The binder covers a mostly helical surface of a winged helix-turn-helix transcriptional regulator from Gammaproteobacteria, where serines and charged side chains surround a few valines and a proline.

Target sequence: MKDIVFRNDKPENHSGYLLWQITNMRQKLLNNALKKIELTYPQFIIISGIQWLNTNTELVNQVKLIHFTKMDKSVVSSVLKSLEKRGLVIRQVDPLDTRAKTLQLSAEGLSQMKNALAIVKGIDDVFFDESKFDIQQFNSTIIELIKENSD

Starting 69-residue minibinder: GESKFRAVLKAAQEEFQLDEDEAEDFAKHVVHRPGDVSPATKQALFDYAKDNYGLKSEQDILDVLREEL

Predicted starting complex, target first:
Amino acid sequence: MKDIVFRNDKPENHSGYLLWQITNMRQKLLNNALKKIELTYPQFIIISGIQWLNTNTELVNQVKLIHFTKMDKSVVSSVLKSLEKRGLVIRQVDPLDTRAKTLQLSAEGLSQMKNALAIVKGIDDVFFDESKFDIQQFNSTIIELIKENSD
Amino acid sequence: GESKFRAVLKAAQEEFQLDEDEAEDFAKHVVHRPGDVSPATKQALFDYAKDNYGLKSEQDILDVLREEL
């Protein structure tokens, strides 16, 4: 006779389920808000990643962007093509390695990134409202989990 | 067919939060550049398409994409 494995168990007792659910909720909010300026969340991540890397490294290529964003290579490739077609991202041959391409934002891409950052901040100020929730403790716990599971 | 193809693209759009053109380009990688798509990402597409759009198997999904792309 099998025991009832999930008797009296609740979804809210499972941190992995909660993490998955709240991440999906936030992504939907961000996608809806970013749509008003004609961006998807992956597009926002990519343009923000390019600008951060351009600020903190000498050359930005797709390999560095994939590593930095932790996104699947094929997803990054598809999003980059879309952003380049829209004139938000400029891709040029790397003068030091003609098989590689460097990446940078156009002036419009930089302007759109700044608009997107303001939107995301506005949403995150509400979603992670420090007056309602202990966000500092939340961040501390997540940082510890990241450290414990980092190689 | 055409309706199954659109369902697979919708699955990619919803699972990966891509626009329509990005989802089609991503689907081209699944078929023509499978080494560029991680096993986890490919499985996520297949599971979402089966669960939300009633596609029957991974092979059915691949066959639809190969026919259209």

Nothing here was made or tested in a laboratory, so all structures and binding effects are predictions. Each variant is compared with the parent, the best design so far.

What does swapping T to S at position 41, in the binder's third helix, do?

Result: Predicted affinity is lower. Threonine hydrogen-bonds to the target's D72 and rests against it. Serine keeps the hydroxyl but lacks the methyl group, which may supply that fit, though the variant cannot be placed reliably.

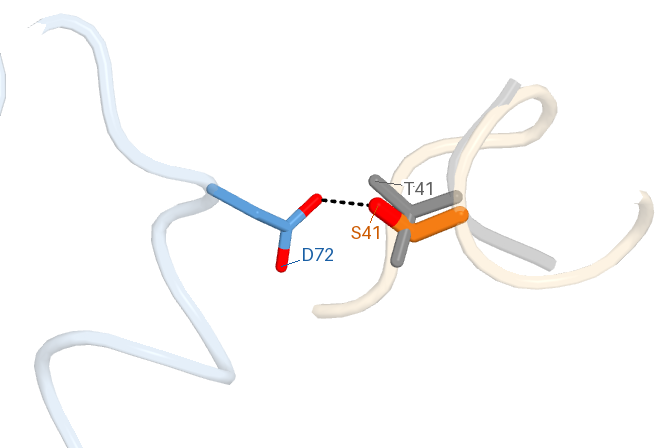
T to S at position 41 beside target D72, with the old side chain gray, the new one orange and target residues blue. Here and below, any dashes link polar atoms that lie close in one sampled model; a bond that most other predictions lack is treated as absent in the text.

How does V to A at position 37, in a binder loop, fare?

Result: The swap is predicted to diminish binding. Valine only grazes the target's D72 and S74, so its bulk may serve to brace the loop. The variant's binding arrangement is uncertain.

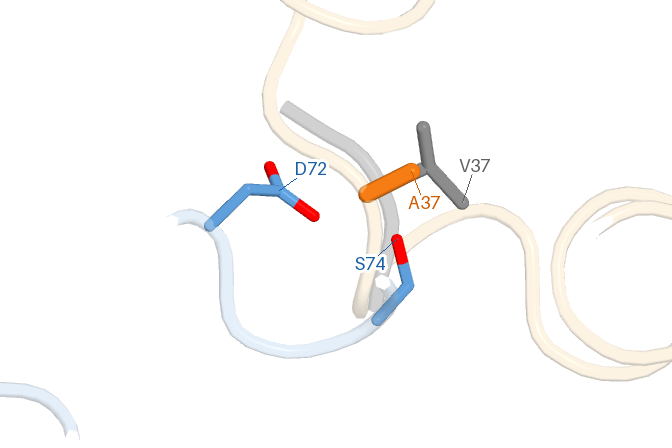
V to A at position 37, with target D72 and S74.

What about T to H at position 41?

Result: Predicted affinity is far lower, and no dependable complex emerges. With both a smaller and a larger replacement faring worse, threonine seems to have the right size and shape to meet the target's D72.

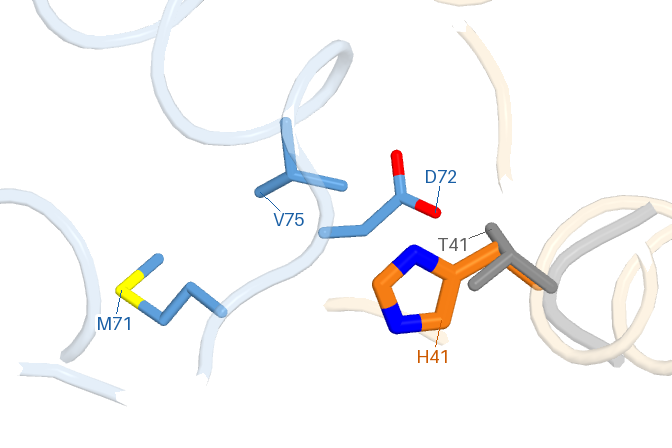
T to H at position 41, overlaid on the parent's pose, with target M71, D72 and V75.

What follows from L to W at position 18, in a binder loop?

Result: This variant is predicted to bind much more weakly. Leucine brushes the target's V75 and V79. Tryptophan may be too bulky here, although the modelled complex is too uncertain to show it.

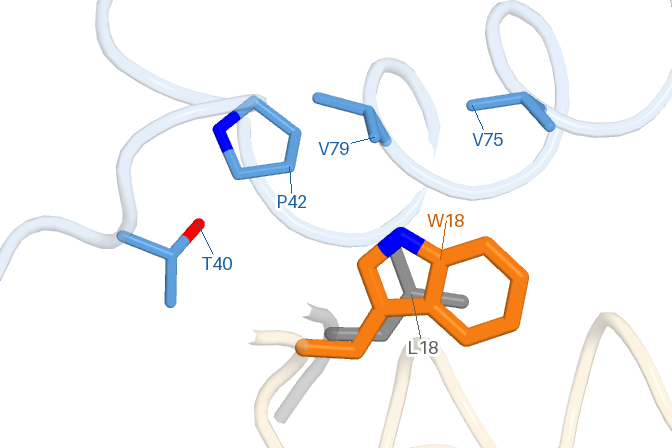
L to W at position 18, with target T40, P42, V75 and V79.

Does D to N at position 21, in the binder's second helix, matter?

Result: Predicted affinity is about the same, and the parent stays. Aspartate only skims the target's K85 and asparagine makes no lasting contact, suggesting this charge contributes little.

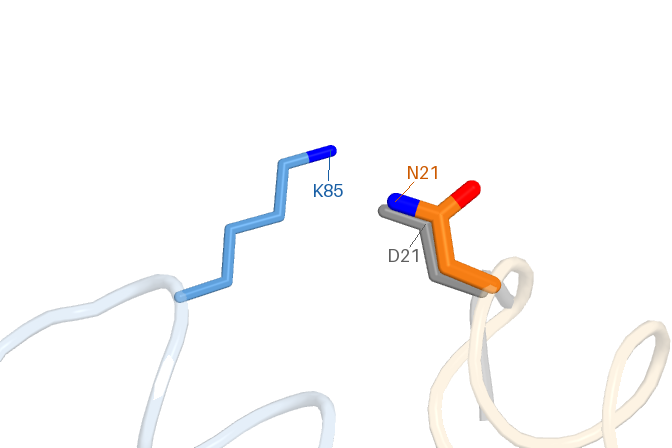
D to N at position 21, with target K85.

How does F to W at position 26, in the same helix, compare?

Result: The swap is predicted to boost binding, and this variant becomes the parent. Like phenylalanine, tryptophan lies against the target's S74 and V75 while its backbone hydrogen-bonds to S78. It adds a hydrogen bond to S74, so a ring bearing an NH donor seems to suit this partly polar patch.

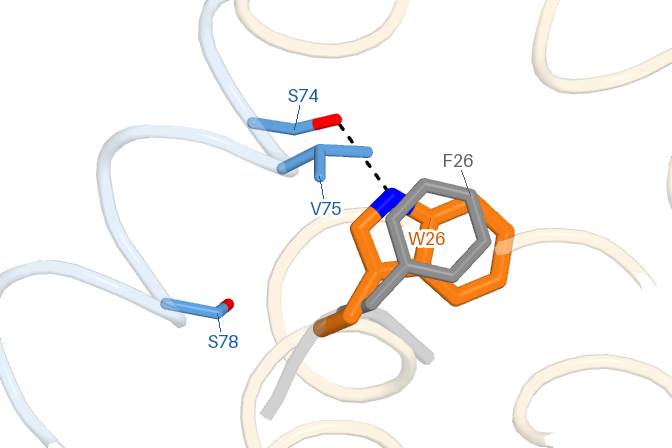
F to W at position 26, with target S74, V75 and S78.

What happens with H to F at position 29, a turn further along?

Result: Predicted affinity is much lower, with no trustworthy placement. The parent's histidine sits against the target's S74 and hydrogen-bonds to S77. Phenylalanine has no ring nitrogens, probably a drawback among serine hydroxyls.

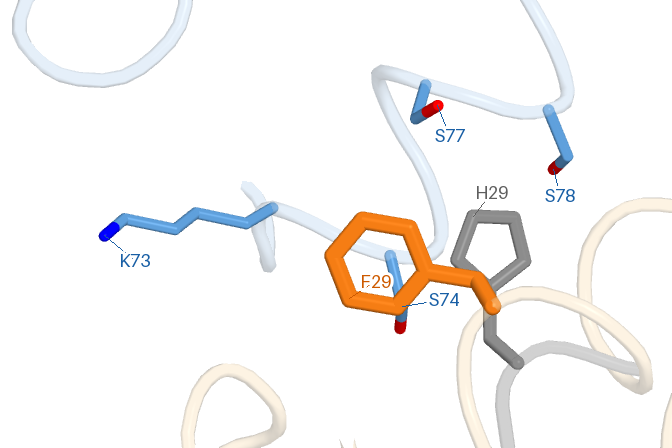
H to F at position 29, with target K73, S74, S77 and S78.

What does D to P at position 25, also in the second helix, bring?

Result: Much weaker binding is predicted, and the variant's position is unresolved. Aspartate hydrogen-bonds to the target's S78 and forms a salt bridge with K81. Proline's side chain can do neither and may also distort the helix.

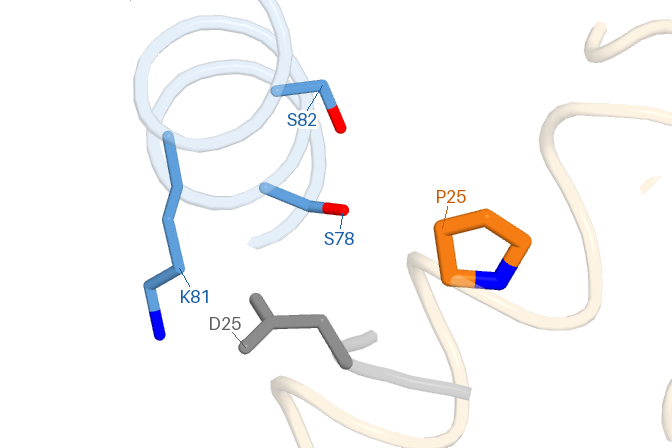
D to P at position 25, with target S78, K81 and S82.

How does the binder respond to Q to Y at loop position 17?

Result: It is predicted to bind more tightly, and the tyrosine is carried forward. In the parent, glutamine lies against the target's Q27 and P42. The broad ring keeps these contacts and reaches K28 and N31, and this wider coverage plausibly explains the gain.

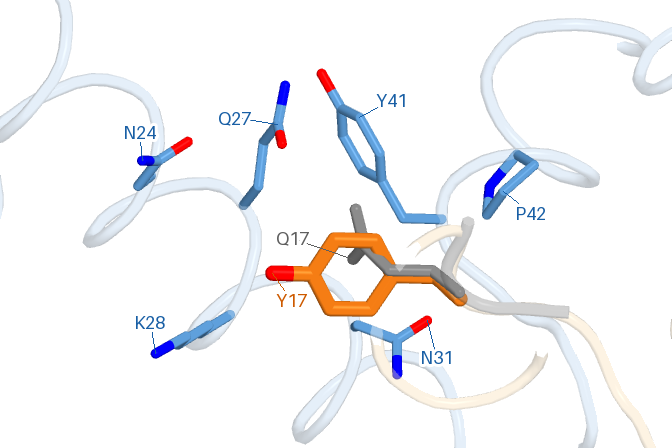
Q to Y at position 17, with target N24, Q27, K28, N31, Y41 and P42.

What if Y to D at position 17 is paired with D to Q at loop position 36?

Result: Predicted affinity is far lower, and the complex is poorly defined. The swaps remove both the ring over the target's P42 and the charge that pairs with its K73. Either loss could be responsible.

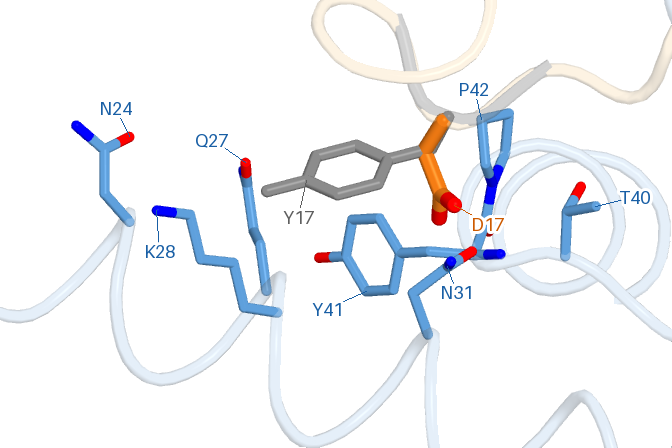
Y to D at position 17, overlaid on the parent's pose, with target N24, Q27, K28, N31, T40, Y41 and P42.

How do W to Q at position 26 and D to H at position 36 do together?

Result: The pair is predicted to diminish binding. Glutamine still contacts the target's S74, V75 and S78, but histidine merely grazes S74, giving up the K73 salt bridge and a backbone hydrogen bond. A salt bridge appears between binder D21 and target K85, apparently without compensating. The swaps' separate effects are unknown.

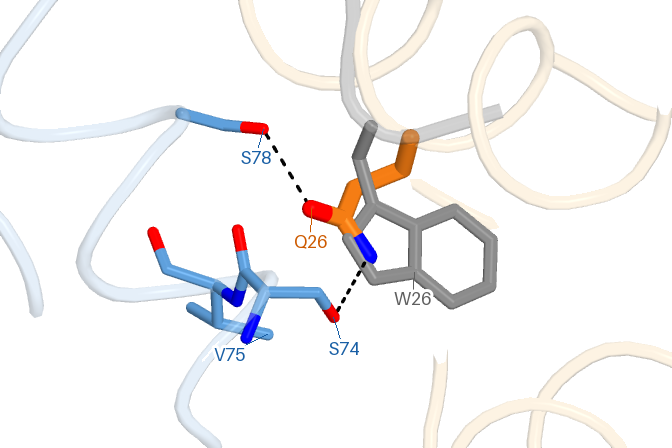
W to Q at position 26, with target S74, V75 and S78.

What does H to F at position 29 do now that the parent carries Y17?

Result: Again the variant is predicted to bind far more weakly and cannot be placed with confidence. The binder's tyrosine does not appear to offset losing histidine beside the target's S74 and S77.

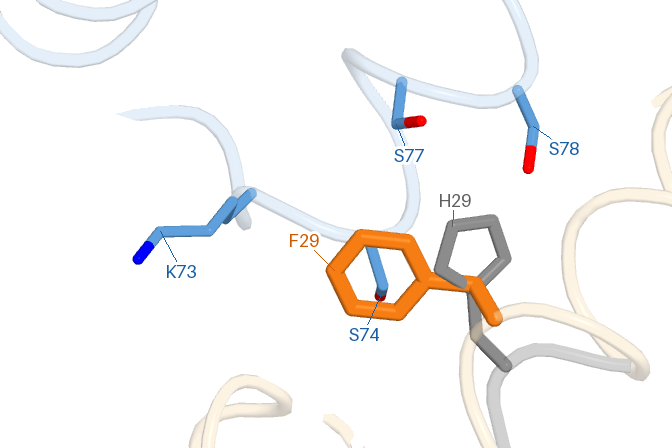
H to F at position 29, with target K73, S74, S77 and S78.

What comes of D to N at position 25 with S to D at loop position 38?

Result: Predicted affinity is much lower, with no reliable structure. Asparagine lacks the charge that pairs with the target's K81, while the new aspartate replaces a hydrogen-bond partner of target D72 with a like charge. Both could contribute.

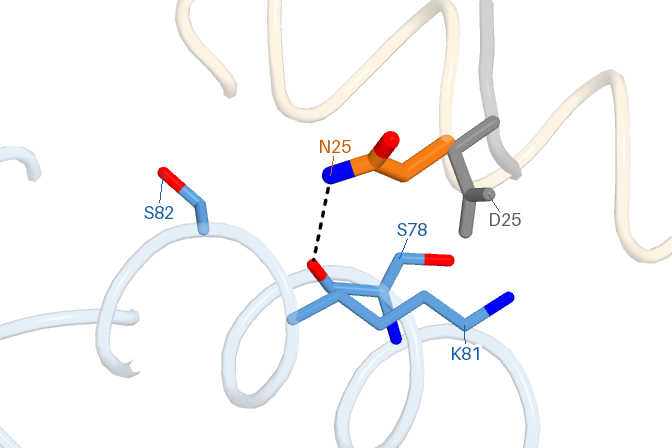
D to N at position 25, with target S78, K81 and S82.

What about D to T at loop position 19 with D to Q at position 51, in the third helix?

Result: Predicted affinity is higher, and both swaps join the parent. Position 19 trades a hydrogen bond to the target's Q43 for light contact with T40 and Q43, and position 51 has no persistent target contact either way. The contacts do not explain the gain, and neither swap can be credited alone.

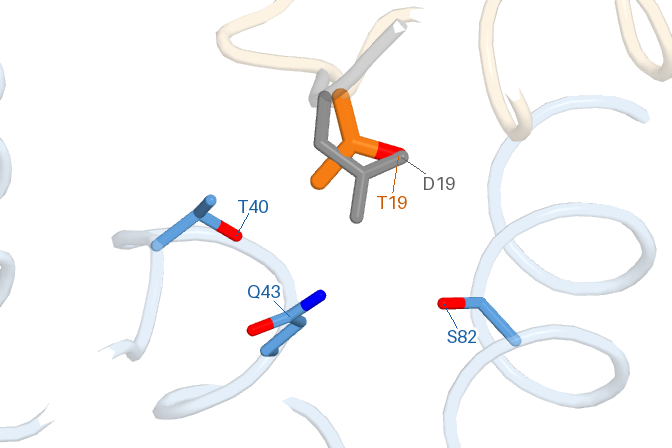
D to T at position 19, with target T40, Q43 and S82.

How does H to F at position 29 fare in this parent?

Result: The swap is predicted to diminish binding sharply. Histidine here simply rests on the target's S74, while phenylalanine touches K73, S74 and S77. However, hydrogen bonds from binder D25 to target S78 and from the binder's D36 backbone to target S74 disappear, and binder R33 nears the like-charged target K73. The nonpolar ring may unsettle its polar neighbors.

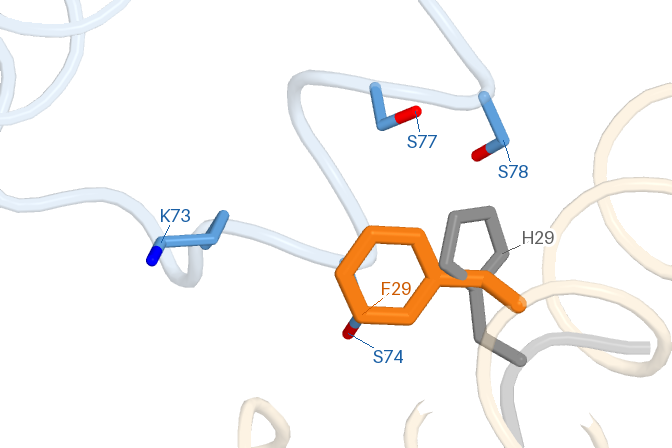
H to F at position 29, with target K73, S74, S77 and S78.

What is the effect of A to L at position 27, in the binder's second helix?

Result: The variant is predicted to bind more tightly and becomes the parent. Neither residue holds a contact with the target, and binder D36 even loses its close fit against target K73 and its backbone bond to S74. Leucine might steady the binder's fold, but the contacts offer no explanation.

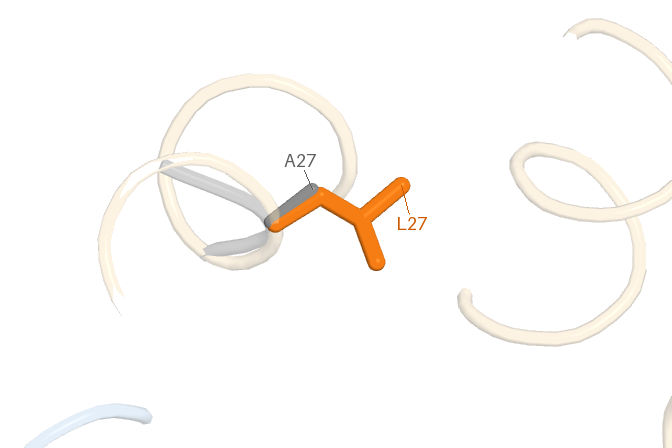
A to L at position 27, with no target residue near enough to draw.

With L27 in the binder, what does D to P at position 25 do?

Result: Predicted affinity is again far lower. Proline only brushes the target's S78, without aspartate's hydrogen bond to it or salt bridge to K81, which probably accounts for much of the drop.

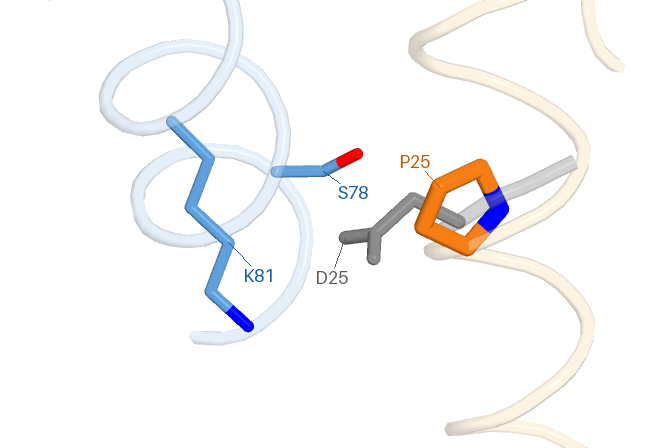
D to P at position 25, with target S78 and K81.

And what of D to N at position 25 alone?

Result: This variant is predicted to bind much more weakly. Asparagine keeps the hydrogen bond to the target's S78 but loses the K81 salt bridge, and the backbone bond from binder W26 to S78 also goes. Since the two side chains are similar in size, the charge appears decisive.

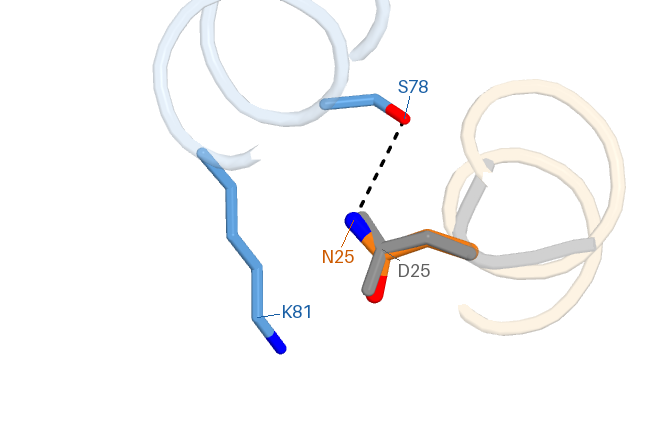
D to N at position 25, with target S78 and K81.

The best design carries Y17, T19, W26, L27 and Q51. Its interface is modelled with confidence, and its predicted affinity is far higher than that of the starting design.

Its sequence: GESKFRAVLKAAQEEFYLTEDEAEDWLKHVVHRPGDVSPATKQALFDYAKQNYGLKSEQDILDVLREEL

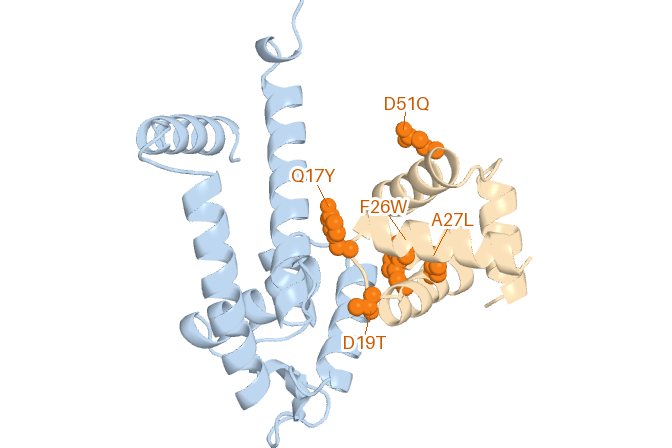
The final complex, with the target pale blue, the binder pale orange and side chains that differ from the start as orange spheres.

For this target, the predictions favor aromatic rings at two binder positions: tyrosine at 17, across the target's Q27, K28, N31 and P42, and tryptophan at 26, over S74 and V75. They also favor a negative charge at 25 facing target K81, histidine at 29 beside S74, and threonine at 41 against D72. Binder E22 hydrogen-bonds to target Q43 and S82, D36 pairs with K73, and S38 bonds to D72, though none of these was changed alone. Leucine at 27 and the T19 and Q51 pair are favored for reasons the contacts leave open.

The predictions argue against proline or asparagine at binder position 25, phenylalanine at 29, tryptophan at 18, alanine at 37, and serine or histidine at 41. Added bulk appears useful where it extends contact while leaving the surrounding hydrogen bonds and salt bridges largely intact.